# Fitting a helical minibinder to glutaredoxin-1

Glutaredoxin-1 from Enterobacterales poses a problem of mixed chemistry. The site addressed here has hydrophobic and aromatic side chains on a β-sheet, bordered by acidic and basic residues. A binder must cover the nonpolar patch without leaving nearby charges buried and unpaired.

Target sequence: MYVVIFGNRSCPYCILAKEFAKKIKDNCNDFDYRYVDIYSENITKEDLSKIAGKHIETVPQIFIDKKHIGGYIDFKSYIEMLNK

Starting binder, 73 residues: SEEERQVDIAFEMIKELSDLLDKIKAGNGSEKVKERARKVYAEIKKRIEKLANSRNKIIVRIALEIVIRAFNQ

Folding the sequences together gives this model.
């Protein structure tokens, strides 16, 4: 499983998403992730919209195995559903 | 704009690559499918280097990385 998280350093939900991904990686061999700081990369919400294929207004935005999942709550829900 | 069109072409090629890699991972990848995937990947990388806007290079590279890393997992 490969996860990409788009976020910024000051966003609380972005920090939570990064910490959640790190915990999963620390406990799962088949999990890896990339955290992308959109400010330092000069990535705009319009750029994210192109990647997601739909309108994006907020961060964090999480992709799991090519699928746009949504934000932090959606990320948690997706992982919890897999563990059932 | 012309660069925006080139970005759109690159995303379409990344979608094609994604479909080819899905076939390979599912065990439906002939040598012809594998060769096409290699050619499409190489062409995407070539097109990325031709983009003038560094932001456009970054977003296309990330979109490509998502597809490649999903395949290797």
């Amino acid at each position: 499983m490969y996860v990409v998280i788009f976020g910024n350093r000051s966003c609380p939900y972005c920090i939570l998403a990064k910490e959640f991904a790190k915990k999963i990686k620390d406990n799962c061999n088949d999990f890896d992730y990339r955290y992308v700081d959109i400010y330092s990369e000069n990535i705009t919400k319009e750029d994210l919209s192109k990647i997601a294929g739909k309108h994006i207004e907020t961060v964090p935005q999480i992709f799991i195995d090519k699928k746009h999942i949504g934000g932090y709550i959606d990320f948690k829900s997706y992982i919890e559903m897999l563990n059932k | 704009s012309e660069e925006e069109r080139q970005v759109d072409i690159a995303f379409e090629m990344i979608k094609e690559l994604s479909d080819l890699l899905d076939k390979i991972k599912a065990g439906n990848g002939s040598e012809k499918v594998k060769e096409r995937a290699r050619k499409v990947y190489a062409e995407i990388k070539k097109r990325i280097e031709k983009l003038a806007n560094s932001r456009n290079k970054i977003i296309v590279r990330i979109a490509l990385e998502i597809v490649i890393r999903a395949f290797n997992q």

All structures and binding outcomes here were computed, and none was measured in an experiment.

In the starting model, the binder's helix 3 lay across the sheet, with I62 and I66 on the nonpolar patch and R55, E65 and R69 forming salt bridges around it. Helix 1 reached the target's K50 and K66. Each mutant was compared with the parent sequence, meaning the best design up to that point.

## I58M/Q73G

The I58M/Q73G mutant looked like neither a better nor a worse binder in the prediction, and was not kept. On helix 3, I58 had only grazed the target's E41 and I43, whereas methionine packed against E41. At the binder's C-terminus, glycine gave up glutamine's packing on target M1 and Y2, and binder E65 stopped packing on target R34. These changes may have cancelled, or each may have mattered little.

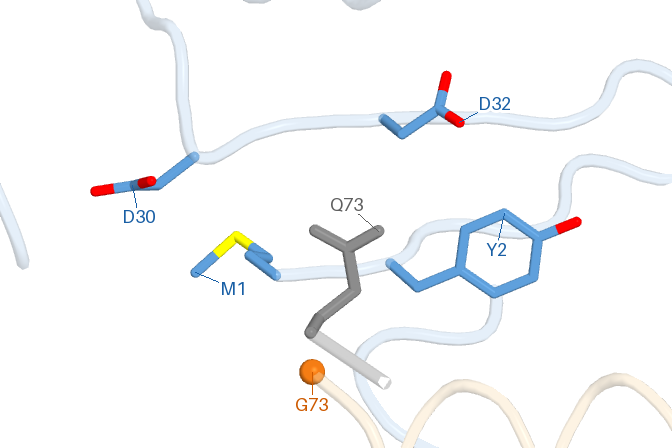
Q73G near target M1, Y2, D30 and D32, with the old side chain gray, the new one orange and target residues blue. These views use one predicted model apiece and draw its polar contacts as dashes; the text follows the consensus of the predictions, so the two can differ.

## E65Q/Q73K

If E65Q/Q73K were made, binding would probably be compromised, so the parent sequence stayed. Binder E65 had hydrogen-bonded to target Y2 and formed a salt bridge with R34, which neutral glutamine cannot do. Lysine also added positive charge where Q73 had met target M1 and Y2. The mutant had no reliable modelled placement, so its contacts were unknown and neither replacement could be singled out.

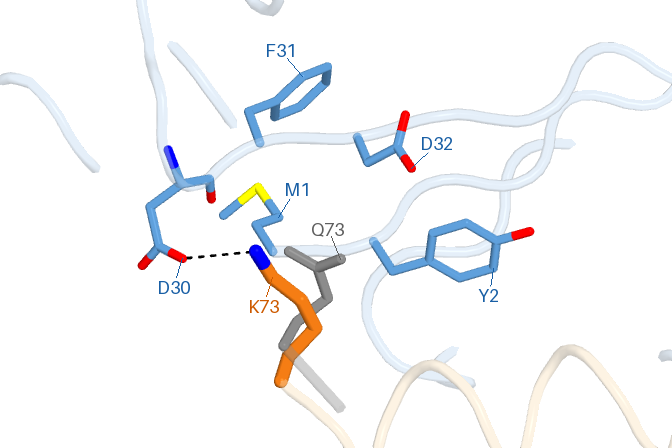
Q73K with target M1, Y2, D30, F31 and D32.

## I59V/Q73N

I59V/Q73N was predicted to be favorable for binding and became the parent sequence. Valine, one carbon smaller, kept isoleucine's packing on target D47 and I51. Asparagine left target Y2, stayed against M1 and gained a hydrogen bond to D65. Elsewhere, binder D8 formed a salt bridge with target K50, and I62 took up packing on target R34 as E65 lost it. The new polar pairings plausibly helped, though the credit could not be divided between the replacements.

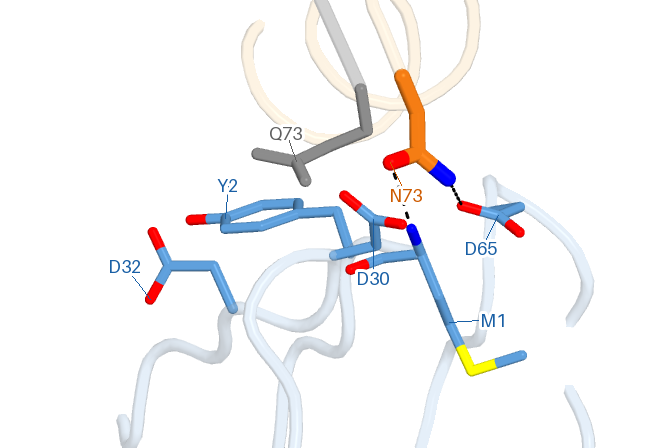
Q73N with target M1, Y2, D30, D32 and D65.

## I66M

Predicted binding improved with I66M, which was carried forward. In the middle of the interface, isoleucine had packed on target V4, F6, F63 and K66. Methionine kept all but F6, while binder V59 gained contact with target I43. The benefit may have come from fit, since a flexible, unbranched side chain can settle into a hydrophobic surface in ways that a β-branched one cannot.

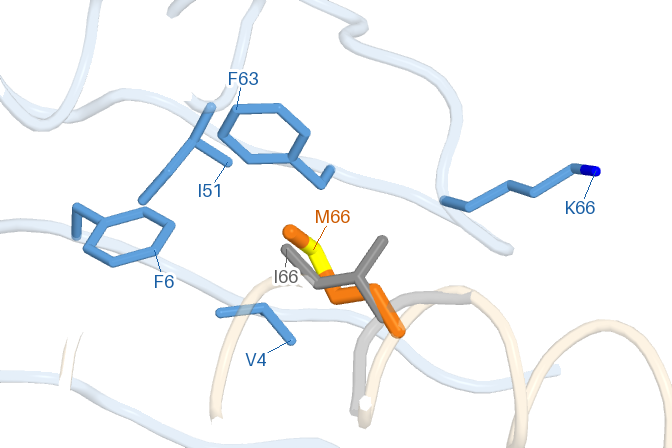
I66M with target V4, F6, I51, F63 and K66.

## I58R/I62M

In the models, I58R/I62M bound about as well as the parent sequence, which was retained. Arginine turned a marginal contact into packing, a salt bridge and a backbone hydrogen bond with target E41. M62 kept target F6 and V36 but exchanged R34 for I43. Binder S18 gained a backbone hydrogen bond with target K66, while E65 lost its hold on target Y2 and V59 left I43. An attractive new charge pair thus came with no net gain, perhaps because of those losses.

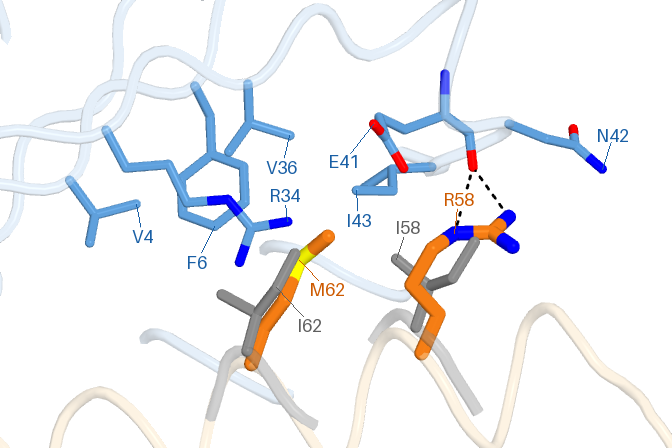
I62M and I58R with target V4, F6, R34, V36, E41, N42 and I43.

## I62V/N73R

Were I62V/N73R made, binding would probably be severely compromised, and the pair was dropped. I62 had spanned target F6, R34 and V36, but valine reached only F6. Arginine replaced asparagine's hydrogen bond to target D65 with a salt bridge and packed on M1 and D65, while binder R55 gained packing on target D47. Poorer coverage of the sheet was a plausible cause, although a cost from arginine could not be excluded.

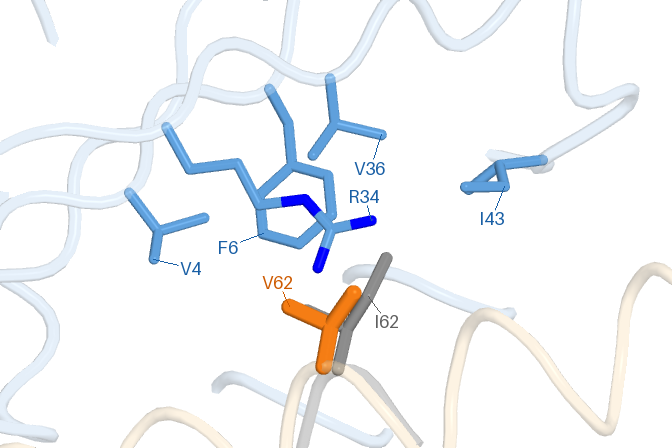
I62V with target V4, F6, R34, V36 and I43.

## R69A

R69A was computed to be unfavorable for binding and was not adopted. Late in helix 3, arginine had lain against target Y2 and formed a salt bridge with D32. Alanine still touched Y2 but had no charge to offer. Binder E65 also stopped packing on Y2, while M66 gained contact with target D65. This edge of the sheet may prefer a long, basic side chain that covers the tyrosine and complements the nearby acid.

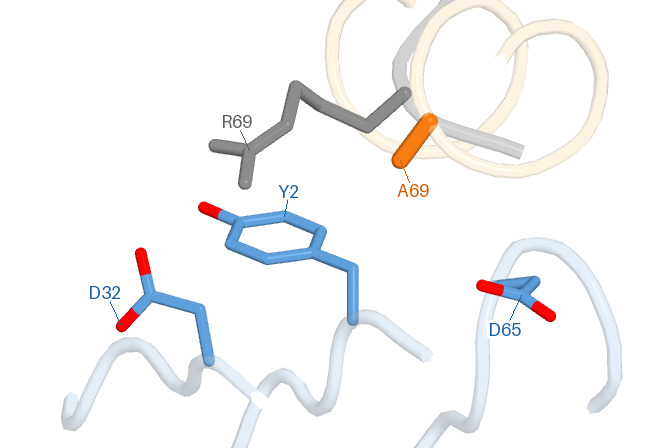
R69A with target Y2, D32 and D65.

## V67D/N73Y

Predicted binding worsened sharply with V67D/N73Y, leaving the parent sequence in place. Like valine, aspartate at binder position 67 only brushed target K66, so its charge found no salt bridge. Tyrosine packed on target M1 and Y2 but gave up the hydrogen bond to D65, and binder V59 lost target I43. Aspartate is a poor helix former and may have unsettled helix 3, adding to any cost at the terminus.

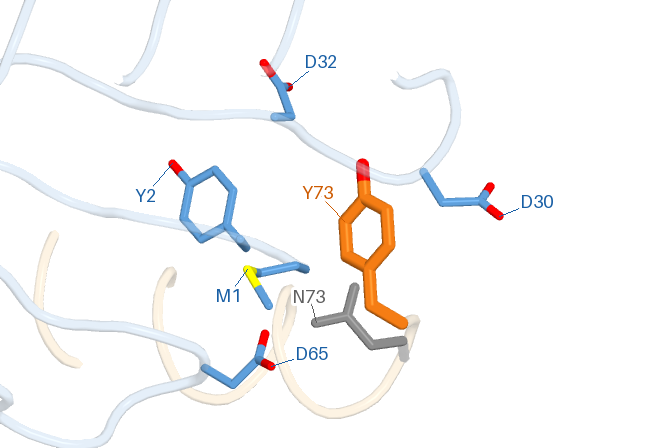
N73Y with target M1, Y2, D30, D32 and D65.

## I62W/R69Y

The I62W/R69Y mutant looked like a far weaker binder in the prediction and was discarded. Tryptophan kept isoleucine's partners and added target E41 and I43. Tyrosine packed on target Y2 and R34 but lost the D32 salt bridge. Binder R55 gained a hydrogen bond to the backbone of target N42, and V59 reached K50. On helix 1, however, D8 lost target K50, and F11 lost both K50 and I51. The bulky rings may have shifted the binder, enlarging one contact area at the expense of another.

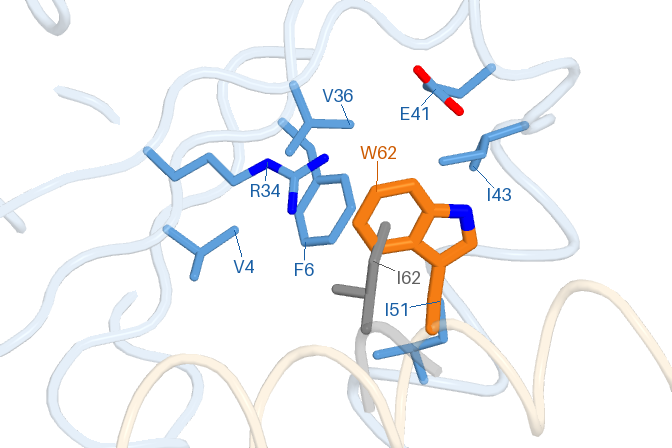
I62W with target V4, F6, R34, V36, E41, I43 and I51.

## M66P

If M66P were made, binding would be expected to suffer greatly, so methionine stayed. It had covered target V4, F63 and K66, whereas the proline mutant could not be placed on the target with confidence. Proline lacks the backbone NH that a helix needs for hydrogen bonding, so it probably distorted helix 3 as well as removing a central hydrophobic contact.

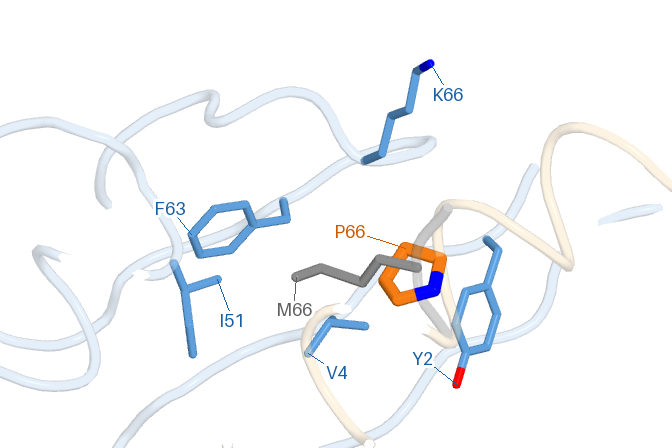
M66P, laid onto the earlier design's pose, with target Y2, V4, I51, F63 and K66.

## F11Y/S18Q

F11Y/S18Q, both on helix 1, was predicted to be strongly unfavorable and was set aside. Tyrosine kept phenylalanine's packing on target K50 and I51. Glutamine rested against target K66 without serine's hydrogen bond. Binder V67 gained contact with that lysine, but A70 and the D22 salt bridge lost it, and N73 lost its bond to target D65. The longer residue at 18 may have disturbed this polar network, though its effect was not separated from tyrosine's.

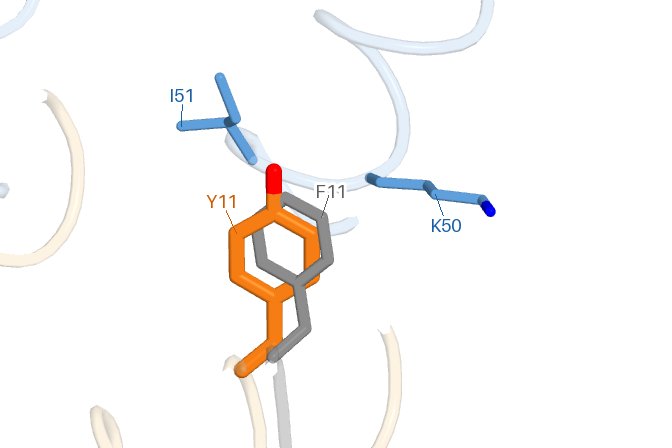
F11Y with target K50 and I51.

## I58L

Modelled binding improved with I58L, and this mutant became the parent sequence. Isoleucine had only skimmed target E41 and I43, whereas leucine packed on E41. Methionine and arginine had also reached E41 without a net benefit, albeit alongside other replacements, so that contact may not be the whole explanation. Leucine's shape and its greater preference for helices than isoleucine could both have contributed.

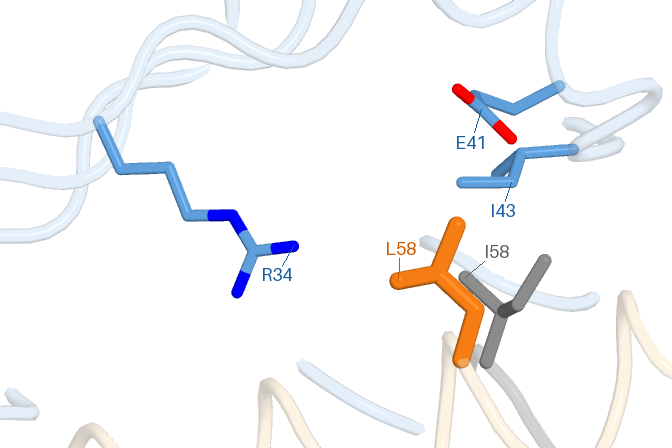
I58L with target R34, E41 and I43.

## S18Y

The S18Y mutant looked like a much poorer binder in the prediction and was not kept. Serine had hydrogen-bonded to target K66, and with tyrosine no dependable arrangement of the complex emerged. Together with the earlier glutamine mutant, this suggested that there is little room beside that lysine for anything much larger than serine.

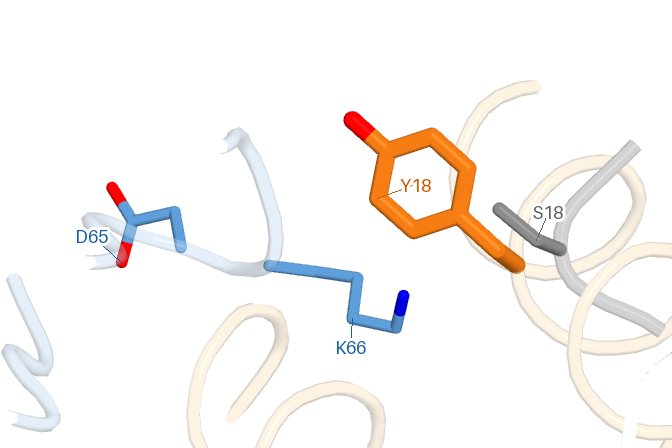
S18Y with target D65 and K66.

## R69K

If R69K were made, binding would probably be little changed, and the parent sequence kept its arginine. Lysine packed on target Y2 but did not form the salt bridge with D32. That bridge therefore seemed dispensable, and the earlier cost of alanine more likely reflected lost side-chain length, lost positive charge, or both.

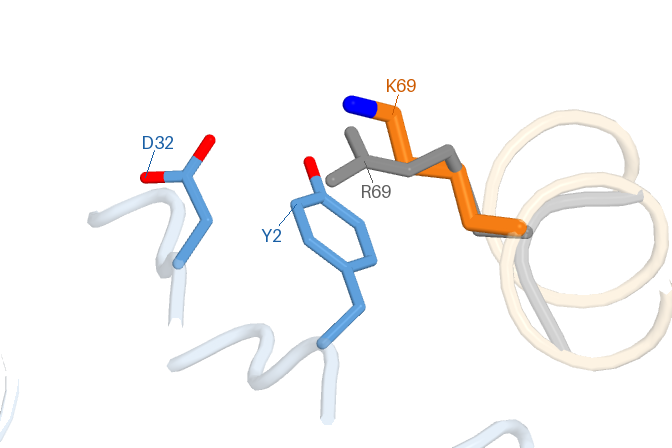
R69K with target Y2 and D32.

## N73Y

N73Y by itself was predicted to be unfavorable for binding and was not retained. Tyrosine packed on target M1 but forfeited asparagine's hydrogen bond to D65, suggesting that a compact polar group suits this terminus better than a ring. The penalty was smaller than for V67D/N73Y, which hinted that aspartate had added its own cost, although the parent sequences differed.

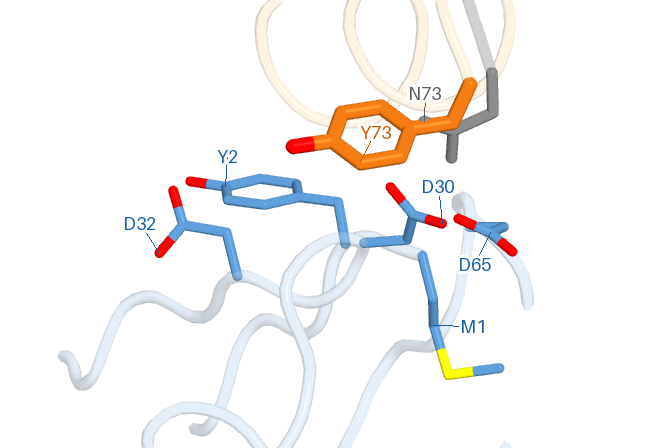
N73Y with target M1, Y2, D30, D32 and D65.

## F11M/A63T

Predicted binding improved with F11M/A63T, and both replacements were kept. Methionine preserved phenylalanine's packing on target K50 and I51. On helix 3, A63 had made no consistent contact, while threonine lightly touched target I51. Binder R55 and V59 both lost packing on target I43. These contacts did not explain the gain, and neither replacement was tried alone.

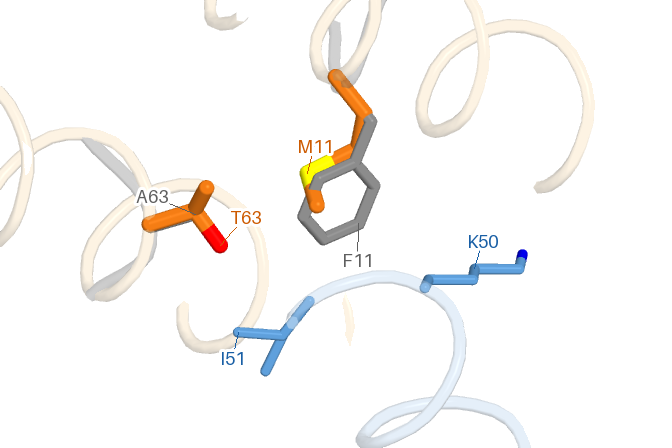
F11M and A63T with target K50 and I51.

## The final design

The best design combined F11M, I58L, I59V, A63T, I66M and Q73N. It was predicted to bind far better than the starting design, with a confidently modelled interface.

Final sequence: SEEERQVDIAMEMIKELSDLLDKIKAGNGSEKVKERARKVYAEIKKRIEKLANSRNKLVVRITLEMVIRAFNN

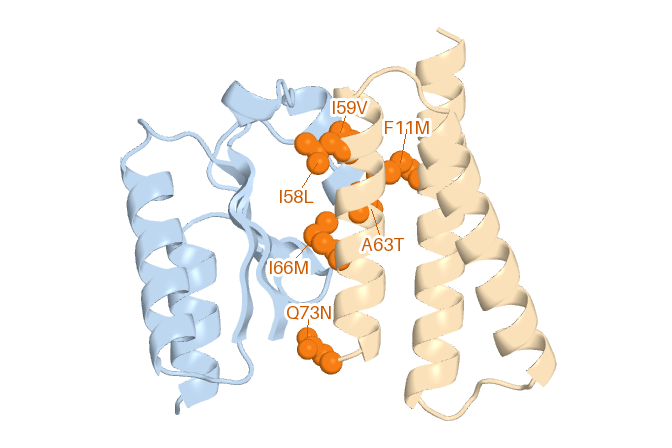
The whole final complex, with the target pale blue, the binder pale orange and side chains that differ from the start as orange spheres.

## What this target wants from a binder

The predictions favored medium-sized aliphatic side chains on helix 3: M66 over target V4 and F63, I62 over F6 and V36, V59 against I51, and L58 beside E41 and I43. The advantages of M66 and L58 were each seen in isolation. On helix 1, M11 covered target K50 and I51.

Around this core, the favored design paired binder D8 with target K50, D22 with K66, R55 with D47, and E65 with R34 and Y2. The models preferred small polar residues at binder positions 18 and 73, hydrogen-bonded to target K66 and D65 respectively, and a long basic residue at 69 against target Y2.

The predictions argued against proline at binder position 66, alanine at 69 and tyrosine at 18 or 73. Valine or tryptophan at 62, glutamine at 65 and aspartate at 67 also deserve caution, though each was tried only in a pair. Overall, the models favored a close fit that preserved the surrounding polar network over added bulk or extra salt bridges.